# Designing a minibinder against an IS982 family transposase

The target is an IS982 family transposase from Actinomycetes.

Target sequence: MSNEIDTLATALYVTTDDLLAARPDLGPARPRVGIAPRLSDAELVTLAVMQALLGFTSESRWLRYAHTHLGHLFRYVPKQPGYNKRLRNATGMIVAVIRALATDTTLWTDNVWRAAGRVRTDRRESRRT

Starting binder sequence: RLTKEQKKIIKASIRALKRLVKALDAAGASKLIIDLQKLFTKGLVRLAKMMGGKDEEFDELEKNID

The two are predicted to dock like this:
């Protein structure tokens, strides 16, 4: 697994989590049932984007891969039926998040640099190599 | 499953993100940052295709992200 995938997933999670905290109206229109979900809305968006990016057409194969190779990013990876249900119910939120990230690109850009810096090098050093 | 309006929103968003890739490149951002922005944009296009099914404009938007 490349550092780019880990860095992207981290930046995507942090950015989505920050966005939904600042704009809770973008999240689900109704509260979840009484027990808080083990997989947050930000984690759900991150899983969905990474599944699409990595080309997994099977949710079951994707979740197995994520459990095996991205477990350091996702302590809990749902089973396929729960994941599928969450995704179907999250279509509106996902569209709103995509629009928000494209409208305020400074938010995304800042978090990408933050995640890349947490991994290793600062921007100036990377530019020179 | 995406409505017509939702598809329009996503397509405009992806176009904006593709412009950001070019802007970062022109500004001299590191290869790592540019590559991460490209991956992000590609992931969003692919997610849109997964949610919305076949759409020629999504296919076109996926081109030339690299």
């Amino acid at each position: 697994m490349s550092n780019e995938i880990d860095t992207l997933a981290t930046a995507l999670y942090v950015t989505t989590d920050d966005l939904l905290a600042a704009r809770p109206d973008l999240g689900p229109a109704r509260p979840r049932v009484g027990i808080a979900p083990r997989l947050s809305d930000a984690e759900l968006v991150t899983l969905a984007v990474m599944q699409a990016l990595l080309g997994f057409t099977s949710e079951s194969r994707w979740l197995r891969y994520a459990h095996t190779h991205l477990g350091h990013l996702f302590r809990y990876v749902p089973k396929q039926p729960g994941y599928n249900k969450r995704l179907r119910n999250a279509t509106g939120m996902i569209v709103a998040v995509i629009r928000a990230l494209a409208t305020d690109t400074t938010l995304w850009t800042d978090n990408v640099w933050r995640a890349a810096g947490r991994v290793r090098t600062d921007r100036r050093e990377s530019r020179r190599t | 499953r995406l409505t017509k309006e939702q598809k329009k929103i996503i397509k405009a968003s992806i176009r904006a993100l593709k412009r950001l890739v070019k802007a970062l490149d022109a500004a001299g951002a590191s290869k790592l940052i540019i590559d991460l922005q490209k991956l992000f944009t590609k992931g969003l296009v692919r997610l849109a295709k997964m949610m919305g099914g076949k759409d020629e404009e999504f296919d076109e938007l996926e081109k030339n992200i690299d």

Every structure and every effect on binding described here is computed rather than measured.

## Round 1: G43M

G43, in the binder's second helix, only grazes the target's V49, A52 and L53. With methionine here, the design comes out far behind in the prediction, so the starting sequence remains the baseline. The variant cannot be placed reliably on the target. Glycine probably lets the helix approach closely, leaving no room for a long side chain.

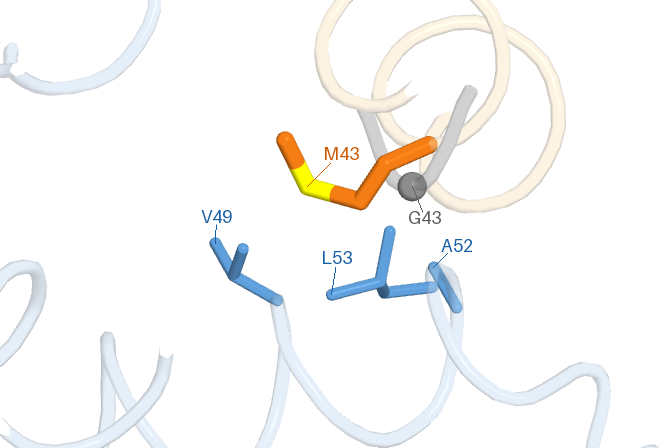
G43M beside target V49, A52 and L53, with the old residue in gray, the new one in orange and target residues in blue. Dashes in these pictures mark polar contacts in a single prediction; the text goes by what most predictions agree on, which may be fewer bonds.

## Round 2: Q6I

Isoleucine replaces Q6, which rests against target V95 from the binder's first helix. The substitution is predicted to be strongly deleterious and is dropped. No dependable binding arrangement emerges, even though isoleucine seems a natural partner for valine. Its branching near the backbone may fit poorly, or glutamine's polar tip may matter.

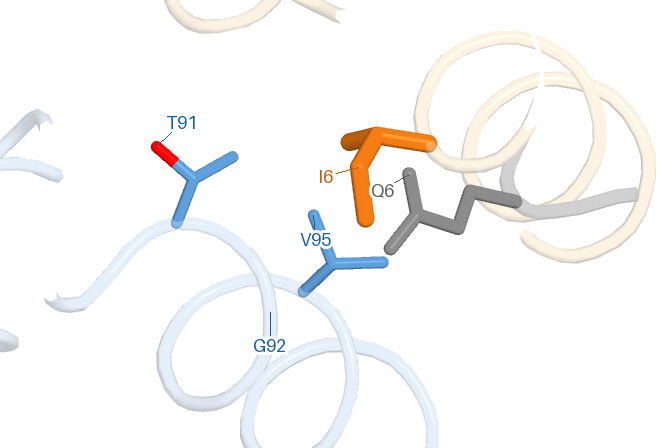
Q6I near target T91, G92 and V95.

## Round 3: A16F

The binder's A16, in the first helix, just brushes target A102. Phenylalanine comes out behind in the prediction, and alanine stays. The ring packs against target A102 and T105, but binder S13 loses its contact with target I98. The added bulk may nudge the helix away from its original seat.

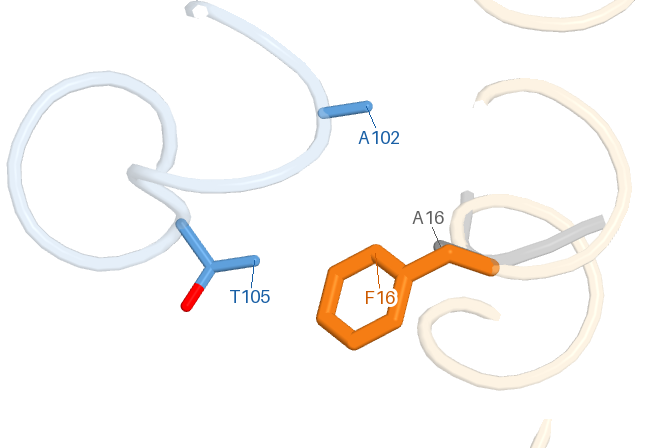
A16F with target A102 and T105.

## Round 4: I10N

I10 lies one turn beyond Q6 on the binder and also leans on target V95. Changing it to asparagine is predicted to be highly deleterious, so the baseline stands. The model no longer settles on a convincing complex. A likely reason is that an amide is costly to bury against a valine side chain, which offers no hydrogen bond in return.

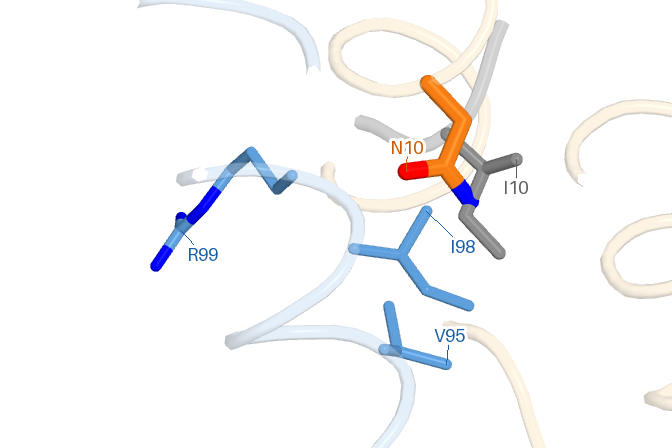
I10N alongside target V95, I98 and R99.

## Round 5: S13E

Glutamate takes the place of S13, a small first-helix residue tucked against target I98. This variant falls far behind in the prediction and is set aside. Its position on the target is too uncertain to assign contacts. Plausibly, glutamate brings both excess length and an unwelcome charge to a tight, nonpolar spot.

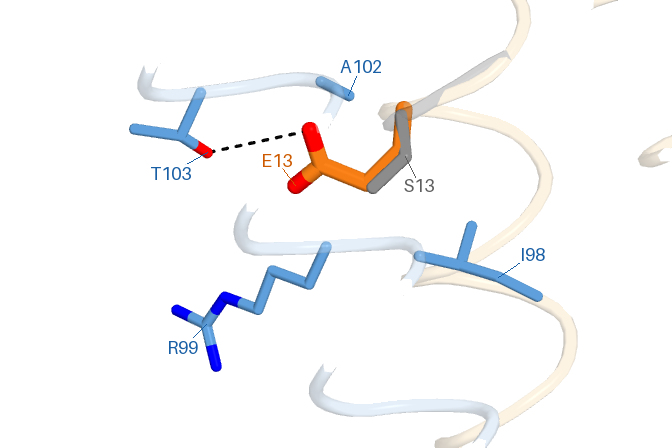
S13E among target I98, R99, A102 and T103.

## Round 6: Q6L

Binder Q6, still in contact with target V95, now becomes leucine. The prediction puts the variant far behind, and glutamine is retained. As with isoleucine, there is no trustworthy pose. Since leucine branches farther from the backbone, the shared problem is more likely the loss of glutamine's polarity or flexibility, though the V95 contact alone does not explain it.

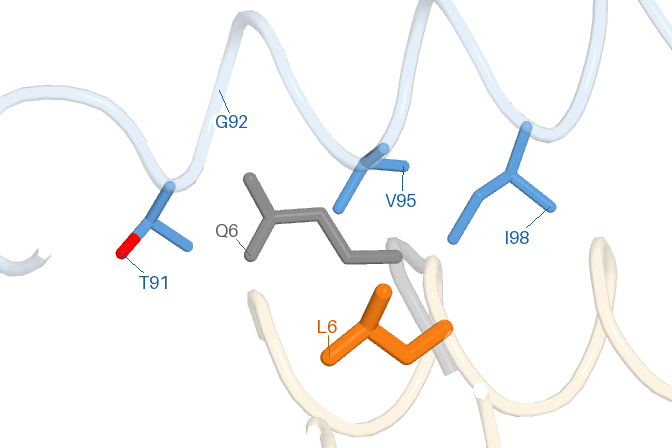
Q6L laid onto the baseline's pose, with target T91, G92, V95 and I98.

## Round 7: L44V

L44, in the binder's second helix, packs against target V49 and I98. Shortening it to valine is predicted to be strongly beneficial, and L44V joins the baseline. V44 keeps the I98 contact, while binder F40 now reaches V49. The smaller side chain may relieve crowding and let the helix settle more comfortably against this hydrophobic surface.

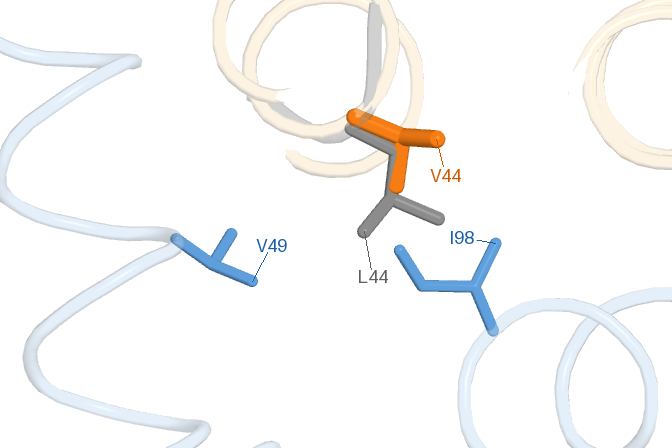
L44V with target V49 and I98.

## Round 8: L39K

Lysine replaces the binder's L39, which touches target L53 from the second helix. The change is predicted to be neutral and is not carried forward. K39 still meets L53 and also packs against target E4, forming a salt bridge. Its carbon chain probably stands in for leucine, while the charge pair may only repay the cost of shedding water.

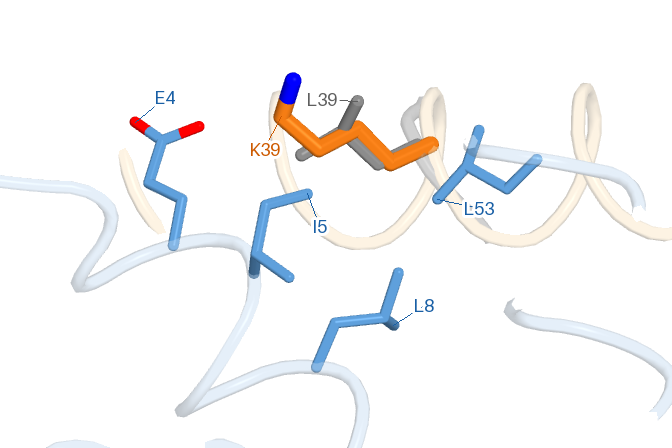
L39K near target E4, I5, L8 and L53.

## Round 9: R46K

R46, in the binder's second helix, lies across target A52 and L53 and donates a hydrogen bond to the L53 backbone. Lysine comes out about level in the prediction, leaving the baseline unchanged. K46 preserves the packing without the hydrogen bond, which suggests that this bond contributes little.

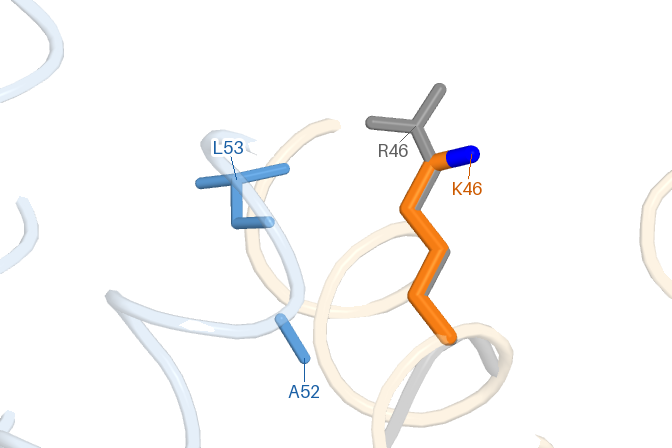
R46K beside target A52 and L53.

## Round 10: F40L

The binder's F40 reaches from the second helix to target L12, V49, L101 and W108. Leucine comes out ahead in the prediction, so the baseline now carries F40L as well as L44V.

Of those partners, L40 keeps only W108. Elsewhere, binder S30 gains target W113, binder L32 gains target V112 and W113, and binder L32 and L36 both leave target E4. Removing the ring may let the start of the helix shift toward better hydrophobic partners.

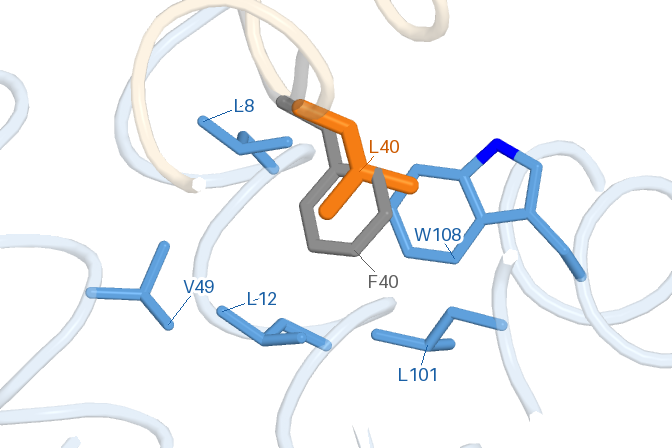
F40L among target L8, L12, V49, L101 and W108.

## Round 11: M50A

M50, late in the binder's second helix, covers target Q51 and A52. Trimming it to alanine is predicted to be deleterious, and methionine stays. A50 makes no consistent contact with the target; binder L39 also loses target L8, while binder L36 regains target E4. Methionine's reach probably helps hold down this end of the helix.

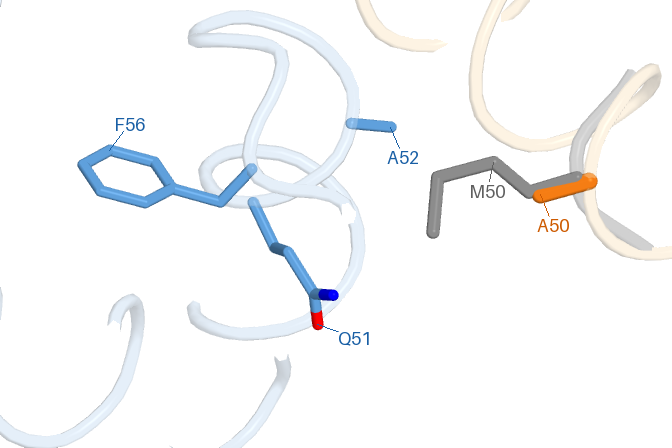
M50A near target Q51, A52 and F56.

## Round 12: V44W

Binder V44, which rests on target I98, becomes tryptophan. The prediction places this design behind the baseline, so valine is kept. W44 touches target V45, V49, V97 and I98, but binder L36 and L39 lose target L8, and L36 picks up target E4. The large ring seems to gain local packing at the expense of the fit farther along the helix.

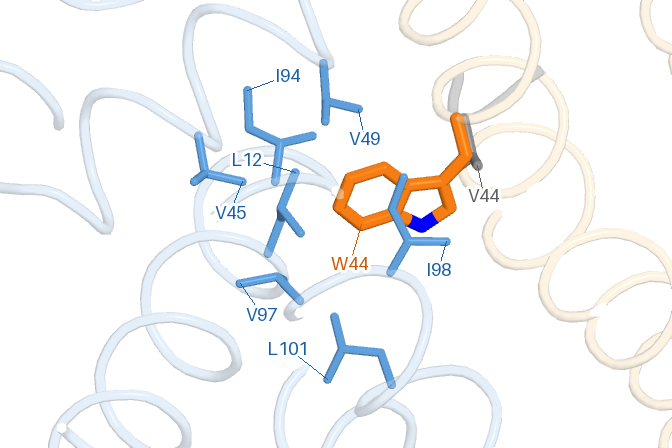
V44W with target L12, V45, V49, I94, V97, I98 and L101.

## Round 13: S13Y

Tyrosine replaces the binder's S13, next to target I98. The predicted effect is strongly deleterious, and the substitution is discarded. Y13 contacts target I98, R99 and A102, while binder L36 and L40 gain target E4 and L101, respectively. However, binder I9 loses target V95 and R99. Together with the glutamate result, this suggests that a large residue here pries the first helix away.

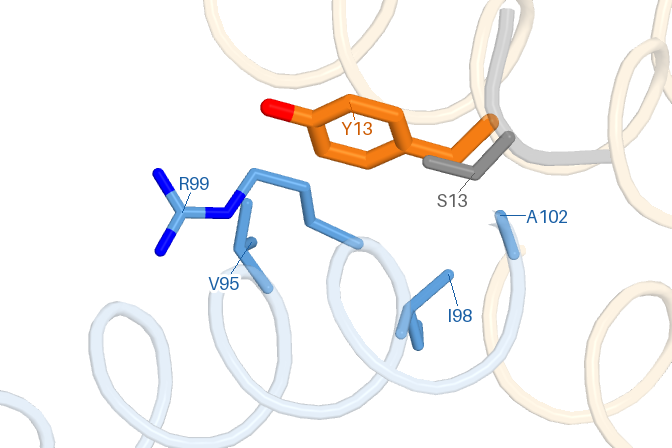
S13Y alongside target V95, I98, R99 and A102.

## Round 14: L17E

L17, in the binder's first helix, sits against target A102. With glutamate there, the design lands far behind in the prediction, and leucine remains. E17 still touches A102, while the distant binder residue L32 loses target W113. These contacts explain little of so large an effect; the likelier cost is pressing a carboxylate against a nonpolar surface.

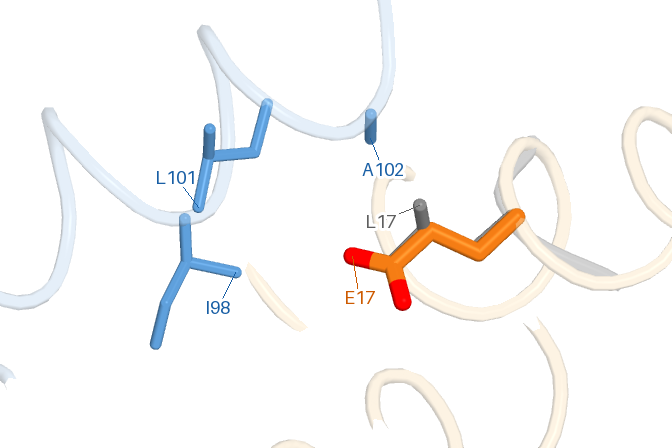
L17E near target I98, L101 and A102.

## Round 15: L40V

Binder L40, packed against target W108, is shortened to valine. This is predicted to be deleterious, so the baseline holds. V40 touches target L8 and W108, and binder L17 gains target L101. Yet binder S30 and L32 give up the contacts gained in round 10, and binder L32 and L36 return to target E4. Leucine's shape appears to support a placement that neither phenylalanine nor valine does.

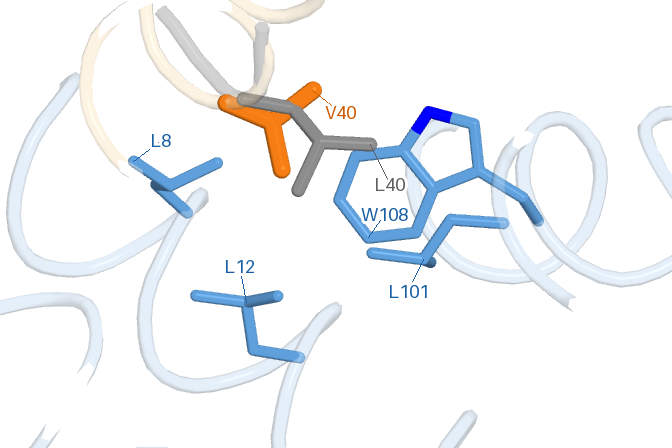
L40V with target L8, L12, L101 and W108.

## Round 16: L36I

L36, early in the binder's second helix, meets target T7, L8 and V112. Its isomer isoleucine comes out behind in the prediction and is not adopted. I36 keeps those partners and adds target E4. Binder L39 trades target L8 for E4, binder L40 gains L8, and binder L32 loses target V112. With size unchanged, branching nearer the backbone probably disturbs the neighboring packing.

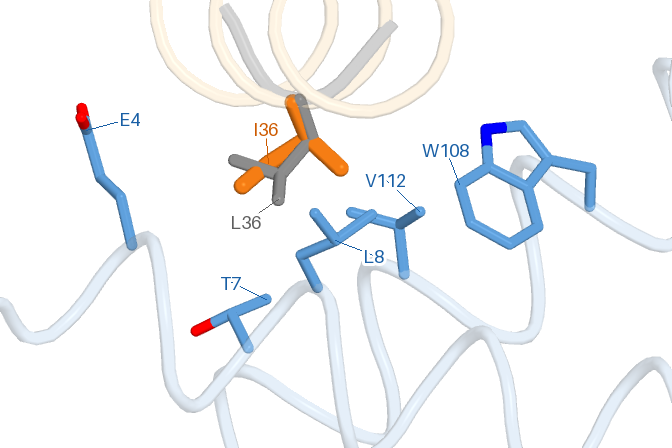
L36I among target E4, T7, L8, W108 and V112.

## Round 17: L47K

Lysine replaces L47, a second-helix residue nestled against target A48, V49 and A52. The substitution is predicted to be highly deleterious and is left out. No reliable bound arrangement is found. Unlike position 39, where lysine can reach a glutamate, this site has nonpolar partners that presumably leave the charge buried and unpaired.

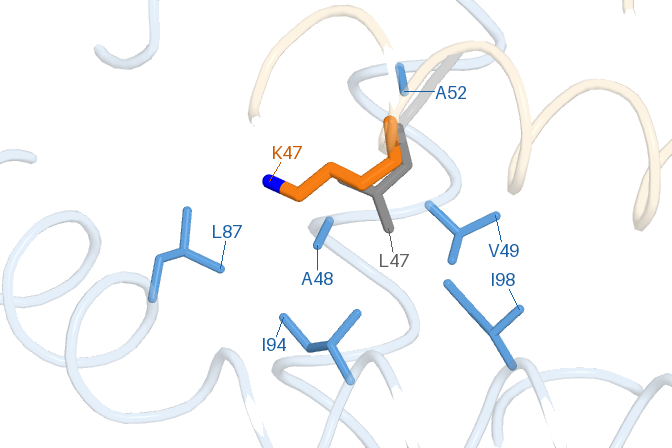
L47K laid onto the baseline's pose, with target A48, V49, A52, L87, I94 and I98.

## The resulting design

The best design in the series carries L44V and F40L. It comes out far ahead of the start in the prediction, and its interface is modelled with confidence.

Final sequence: RLTKEQKKIIKASIRALKRLVKALDAAGASKLIIDLQKLLTKGVVRLAKMMGGKDEEFDELEKNID

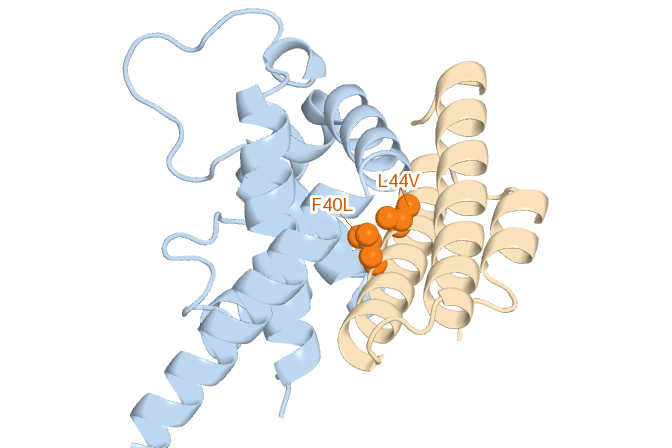
The whole final complex, with the target in pale blue, the binder in pale orange and the substituted side chains L40 and V44 as orange spheres.

## What this target wants from a binder

The predictions favor a mostly hydrophobic face built from closely fitted side chains. On the binder's second helix, that means leucine at 36 against target T7, L8 and V112, leucine at 40 against target W108, and valine at 44 against target I98. Leucine at 47 and methionine at 50 cover the surface around target A52, with glycine at 43 apparently allowing a close approach. Positions 39 and 46 each accept lysine without a predicted gain.

On the first helix, the predictions favor glutamine at 6 and isoleucine at 10 against target V95, a small serine at 13 against target I98, and leucine at 17 against target A102.

They argue against polar or charged replacements at binder positions 10, 17 and 47, branched hydrophobic residues at 6, branching near the backbone at 36 and 40, and truncation at 50. They also disfavor added bulk at 13, 16, 43 and 44, even when the larger side chain touches more of the target.